The binder covers a surface of cold shock-like protein CspA from Nitrosomadales where aromatic side chains, mostly on strands, lie beside polar and charged loops.

Target: MTTGTVKWFNDSKGFGFITPDNGSEDLFAHFSAINMNGFKTLTEGQKVTFEVIQGPKGKQASNIRSA

Starting antibody Fv: VH: QVQLVQSGAEVKKPGSSVKVSCKASGGTLDFSVVGWVRQAPGQGLEWVGSVYPNFGKTNYARKFQGRVTITADKSSNIAYMELTSLRFEDTAVYYCARDDIELIIKRRRPDLDALVVWGQGTTVTVSS VL: QSALTQPPSASGSPGQSVTISCTGTYNDFGDDGSVSWYQQHAGKVPKLMIFEVNERPSGVPDRFSGSKSGNTASLTVSGLQAEDEADYYCSSYNEKLKKWVFGGGTKLTVL

The predicted pose of the binder on its target:
């Protein structure tokens, strides 16, 4: 389980990026990886927890929840 | 390389409708924005509207509100623009264009949309 | 909806620099707005030359540069070449409204 801050998220396109607190590269965040109730979206500056997985185009965030 | 291929030229009478298609090849329309921009003869570029294919959100220029419908079919990778109640001043080349989603993903930059890939244009002529 | 204001024409000799202005309102450029520049040769489709005020897509020569100050964006074409003769359009994209607006265009002539 890793923590970070949402860099930006585009609701209309359904994706964004998370900056991990540990200083690693920004991670791709798809709306389907958001594990929260209601409309699946993130807000710039939101604190999150997540898991890092390997996706087709590199590392991405999964099981994203509000911290 | 992603390409946008548009349907062929149309000649229409005033009061009728036109529907222009825009098919993505070599890539997908998912996670993108598709914009529609027209250019009347000898005139500049004019934004008509856009669609976000992932959720179907649309935005239209006020001038076209009520006369334009823009849609996208994710399964076929085709976007459409339909313009109704055609007038002589609607005579123009209609372009579809999209952002560069691969650039955004690769560089992880903020998503400030620009129209990177352009279709070849569809000439719509409205005449009696 | 109002168009962004560009001079209708600009000119320069080969090797010189030309700057094309694009003036809008705060609502056009604001804190979250983006400015792009498009080149269009006669009979051709538009080509993105500059995005996000001053970024160049791959394949665009570094003699094309952009800037913004207040409500005015600028495209500078240095080392003018004959192939730079074209129409140039600025545009703004408002991320909150998800809307574009284009400038009226500037015809650049290389003398």

The site includes the target's aromatic W8, F15, F17, F28 and F31, and the loop D11, S12 and K13. Numbering is sequential along each chain, including VH and VL. All structures and binding outcomes here are computed, not measured. Each variant is made from, and compared with, the best design so far, called the incumbent.

## Variant 1: VL K98L

The starting design has no reliable pose, so its contacts are unknown. What does VL K98L, in CDR-L3, do?

Prediction: Predicted binding is essentially unchanged. Trading charge for a hydrophobic side chain leaves the pose uncertain.

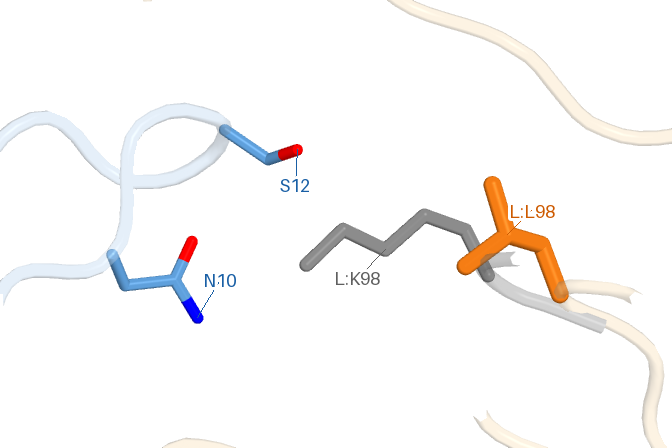
VL K98L is shown with the old side chain gray, the new one orange, and target N10 and S12 blue. Only one of the repeated predictions is pictured each time, with dashes for its possible hydrogen bonds; the text goes by what most predictions agree on, which may be fewer bonds.

## Variant 2: VH D111S

What follows when VH D111S removes a negative charge from CDR-H3?

Prediction: The modelled interface is about as good as before, and still cannot be placed reliably.

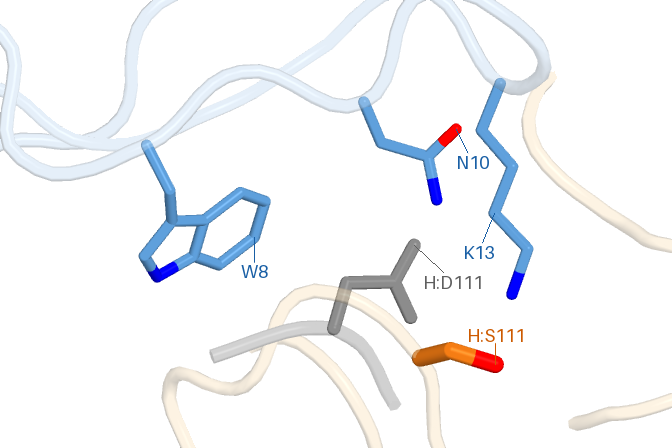
VH D111S is shown with target W8, N10 and K13.

## Variant 3: VH N54D, R108S

VH N54D adds an acid to CDR-H2, and R108S removes a base from CDR-H3. How does a more negative binder fare?

Prediction: Predicted binding stays about level, and no dependable pose emerges.

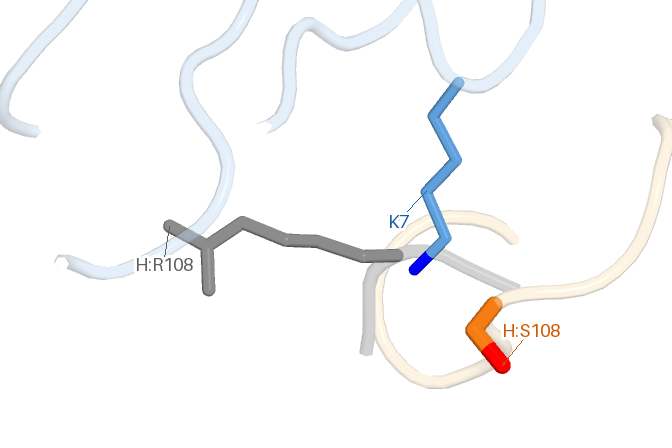
VH R108S is shown with target K7, the old binder overlaid on the new pose.

## Variant 4: VH F55S, P110W

What if VH F55S takes an aromatic side chain from CDR-H2 while P110W adds one to CDR-H3?

Prediction: The pair makes no appreciable difference to predicted binding. Contacts remain unresolved.

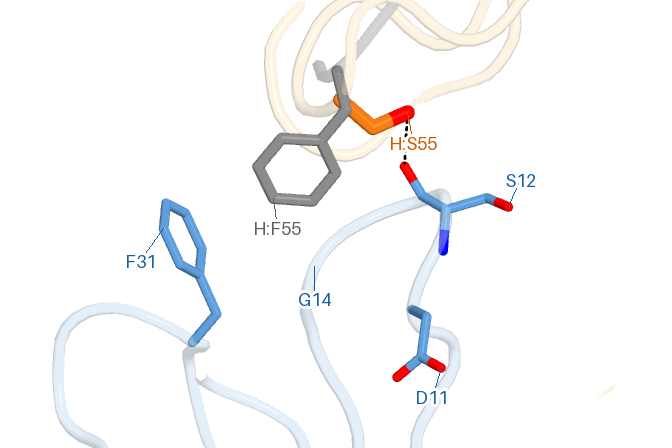
VH F55S is shown with target D11, S12, G14 and F31.

## Variant 5: VH D99G

How does VH D99G, replacing a CDR-H3 acid with glycine, affect the design?

Prediction: It is predicted to weaken binding. Lost charge or added flexibility could be responsible, but neither pose is reliable enough to tell.

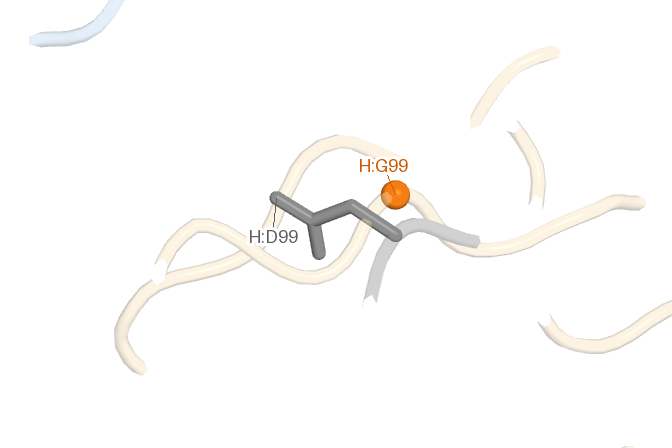
VH D99G is shown with the old binder overlaid on the new pose and no target residue near enough to draw.

## Variant 6: VH F55L, R108S, D111S

What happens when VH F55L makes a CDR-H2 aromatic residue aliphatic, while R108S and D111S remove opposite charges from CDR-H3?

Prediction: Predicted binding is much the same, with the pose still unsettled.

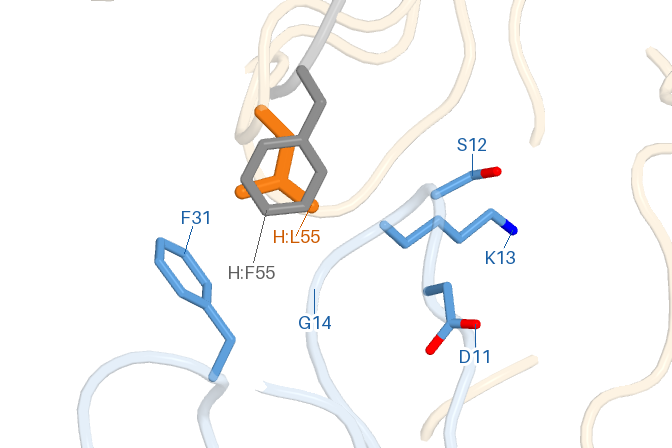
VH F55L is shown with target D11, S12, K13, G14 and F31.

## Variant 7: VH V33I, Y52S

VH V33I enlarges a CDR-H1 side chain, and Y52S removes a CDR-H2 ring. What is their joint effect?

Prediction: They are predicted to impair binding, with no trustworthy contacts to explain why. The starting design remains the incumbent.

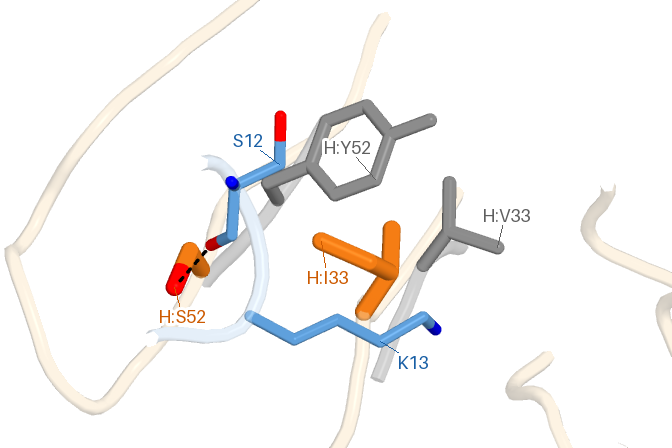
VH Y52S and V33I are shown with target S12 and K13.

## Variant 8: VH F31N, I104Q, R108Q

VH F31N in CDR-H1, with I104Q and R108Q in CDR-H3, introduces neutral amides. How do they fare?

Prediction: The modelled interface improves greatly, and this variant becomes the incumbent. In a now credible pose, VH N31 and Q104 both lie against target F15 and hydrogen-bond to target H30 and K13, respectively. VH Q108 meets target F17 and forms a backbone hydrogen bond with target W8.

Amides may suit this surface because they can rest on rings while bonding to polar neighbours. No single substitution can be credited, although merely removing the arginine did not help in variants 3 and 6.

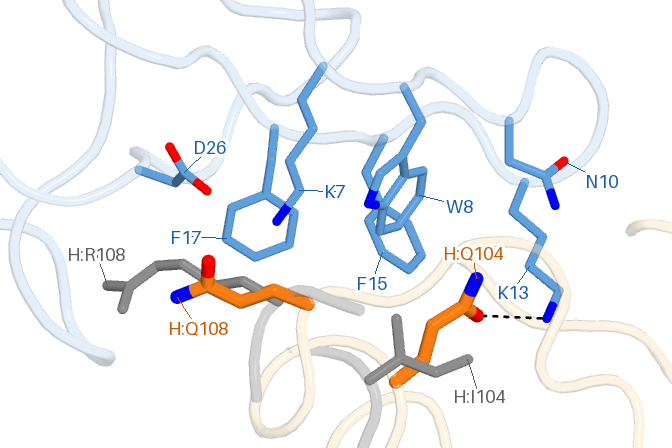
VH R108Q and I104Q are shown with target K7, W8, N10, K13, F15, F17 and D26.

## Variant 9: VH Y52D, K57Y

In CDR-H2, VH Y52 rests against target S12 and K13, and VH K57 hydrogen-bonds to that serine. What do Y52D and K57Y do?

Prediction: Predicted binding is sharply reduced, and the pose becomes uncertain. Losing the ring's packing, the hydrogen bond or both may be the cause.

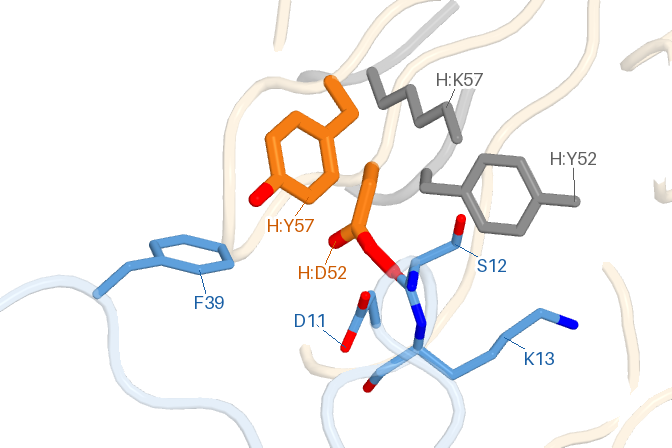
VH Y52D and K57Y are shown with target D11, S12, K13 and F39.

## Variant 10: VH F55V

VH F55 in CDR-H2 contacts target D11, G14 and F31. What is the effect of F55V?

Prediction: This substitution is predicted to weaken binding greatly, leaving no reliable pose. Valine probably lacks the reach and flat face needed here. Replacing the ring in variants 4 and 6 carried no evident cost, perhaps because there was no settled interface to lose.

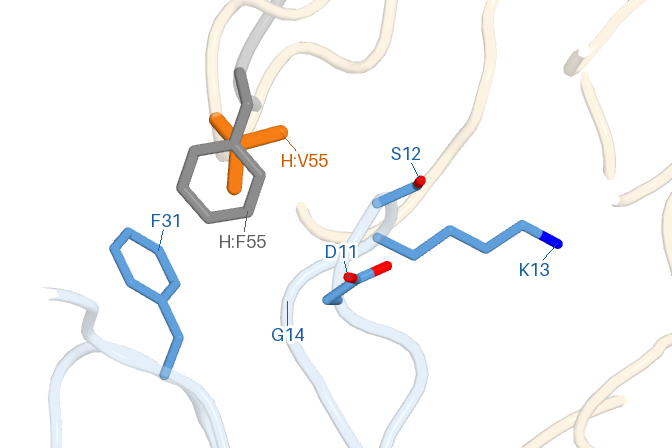
VH F55V is shown with target D11, S12, K13, G14 and F31.

## Variant 11: VH Y52V, R109K

VH Y52 lies against target S12 and K13, while VH R109 in CDR-H3 only grazes target W8. What comes of Y52V with R109K?

Prediction: The modelled interface deteriorates severely and can no longer be placed with confidence. As in variant 9, loss of the tyrosine is a plausible cause, though this pair alone cannot establish it.

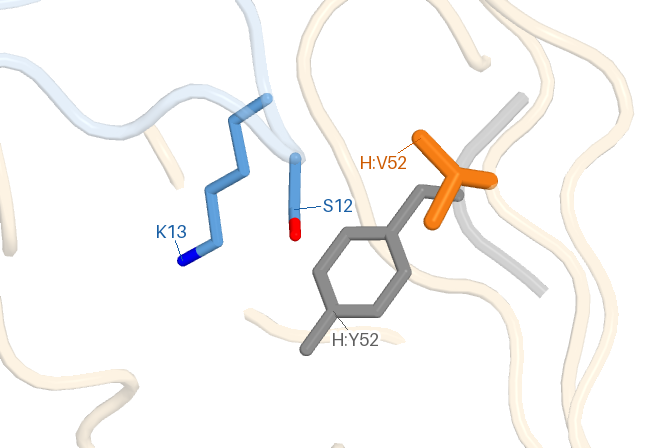
VH Y52V is shown with target S12 and K13.

## Variant 12: VH N31F, I105L, P110K

VH N31 touches target F15 and hydrogen-bonds to H30. In CDR-H3, VH I105 meets target F15 and F28, and VH P110 meets target W8. How do N31F, I105L and P110K fare together?

Prediction: Predicted binding is reduced. VH F31 touches target F15 and H30 without the hydrogen bond. Yet VH L105 adds target F17 and K57, VH K110 adds packing and a backbone hydrogen bond with target N10, and VH I101 reaches target F15. The lost bond to H30 may outweigh these gains, but the substitutions are not separated.

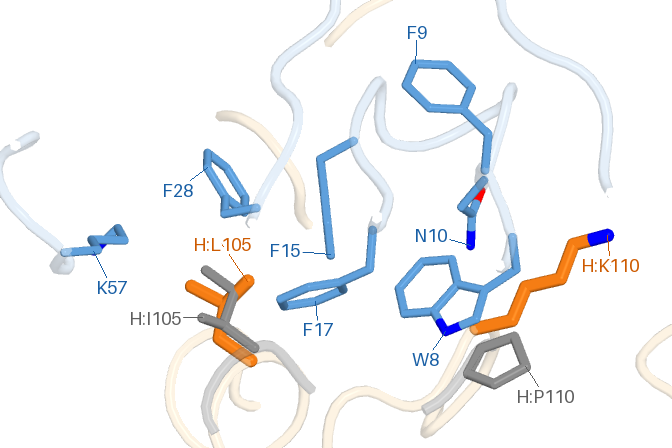
VH I105L and P110K are shown with target W8, F9, N10, F15, F17, F28 and K57.

## Variant 13: VH R109K

VH R109 makes only glancing contact with target W8. What does R109K do alone?

Prediction: It is predicted to strengthen binding and is carried into the new incumbent. The lysine also just brushes target W8. Elsewhere, VH I101 gains target F15, VH I105 gains target F17, and VH F55 loses target D11. VH Q108 exchanges its backbone hydrogen bond with target W8 for a hydrogen bond to target K7.

Direct contacts do not explain the gain; the smaller cation may let CDR-H3 settle differently. The result also points to Y52V as the liability in variant 11.

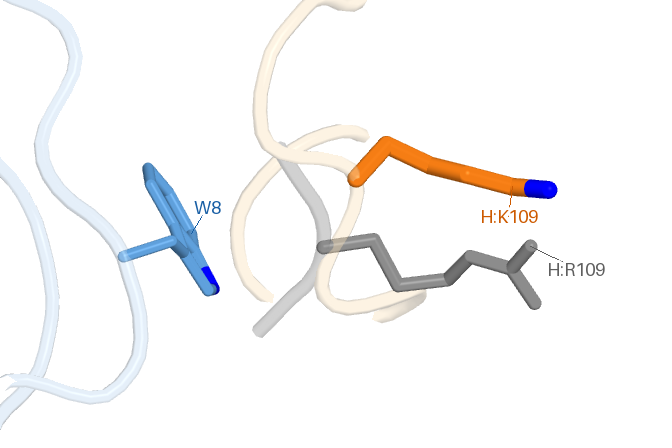
VH R109K is shown with target W8.

## Variant 14: VH N31F, F55K, Q104I

VH N31 and Q104 touch target F15 and hydrogen-bond to target H30 and K13, respectively. VH F55 covers target S12, G14 and F31. What follows from N31F, F55K and Q104I?

Prediction: The combination is predicted to impair binding severely. VH K55 forms a salt bridge with target D11 but gives up the ring's packing. VH F31 and I104 still touch target F15, without the amides' hydrogen bonds. VH N54 and L112 also lose hydrogen bonds to target K13, and VH I105 leaves target F15. The salt bridge apparently cannot repay these combined losses.

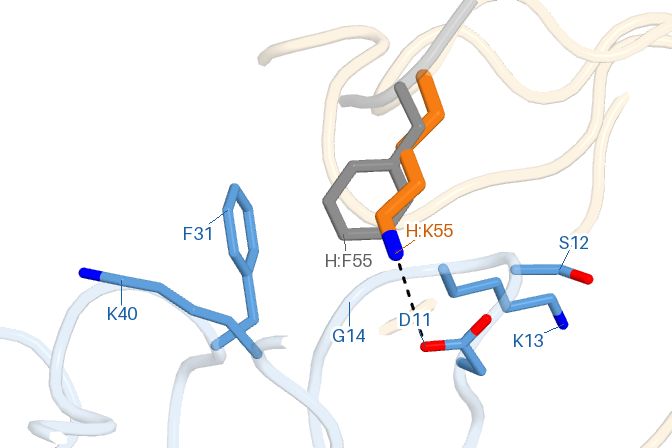
VH F55K is shown with target D11, S12, K13, G14, F31 and K40.

## Variant 15: VH I101M, P110K

In CDR-H3, VH I101 touches target F15, while VH P110 rests on target W8 and has a backbone hydrogen bond with target N10. What do I101M and P110K bring?

Prediction: Predicted binding is improved, making this the incumbent. VH M101 spans target F15 and F28, and VH K110 keeps the proline's contacts while adding target F9. VH F55 regains target D11, though VH I105 loses target F15. Longer, flexible side chains may follow the aromatic surface better. Neither substitution is isolated, and P110K also appears in variant 12, where predicted binding falls.

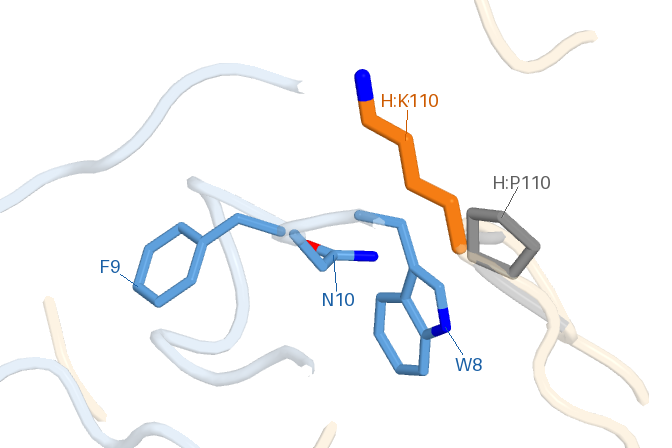
VH P110K is shown with target W8, F9 and N10.

## What the target wants

Variant 15 is the best design overall, carrying VH F31N, I101M, I104Q, R108Q, R109K and P110K. Its predicted binding is far better than the starting design's, and its interface is modelled with moderate confidence.

Final design: VH: QVQLVQSGAEVKKPGSSVKVSCKASGGTLDNSVVGWVRQAPGQGLEWVGSVYPNFGKTNYARKFQGRVTITADKSSNIAYMELTSLRFEDTAVYYCARDDMELQIKRQKKDLDALVVWGQGTTVTVSS VL: QSALTQPPSASGSPGQSVTISCTGTYNDFGDDGSVSWYQQHAGKVPKLMIFEVNERPSGVPDRFSGSKSGNTASLTVSGLQAEDEADYYCSSYNEKLKKWVFGGGTKLTVL

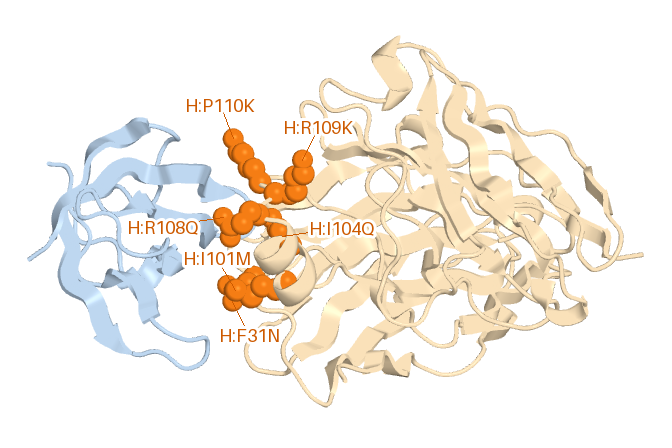
The final complex is shown with the target pale blue, the binder pale orange, and side chains that differ from the start as orange spheres.

The predictions favor an interface carried by VH. Over target F15, F17 and F28, they favor hydrophobic side chains at VH 101 and 105, together with amides at VH 31, 104 and 108 that both pack and hydrogen-bond. Lysine is preferred to arginine at VH 109, and is accommodated at VH 110 beside target W8 and F9.

Around the target's D11 to K13 loop, they favor aromatic rings at VH 52 and 55. Target K13 is a hub, forming salt bridges with VH D99 and D113 and hydrogen bonds with VH N54 and Q104.

They disfavor replacing those rings with small or charged side chains, putting glycine in place of VH D99, and combinations that return VH 31 or 104 to hydrophobic residues. Extra contacts alone do not ensure better predicted binding.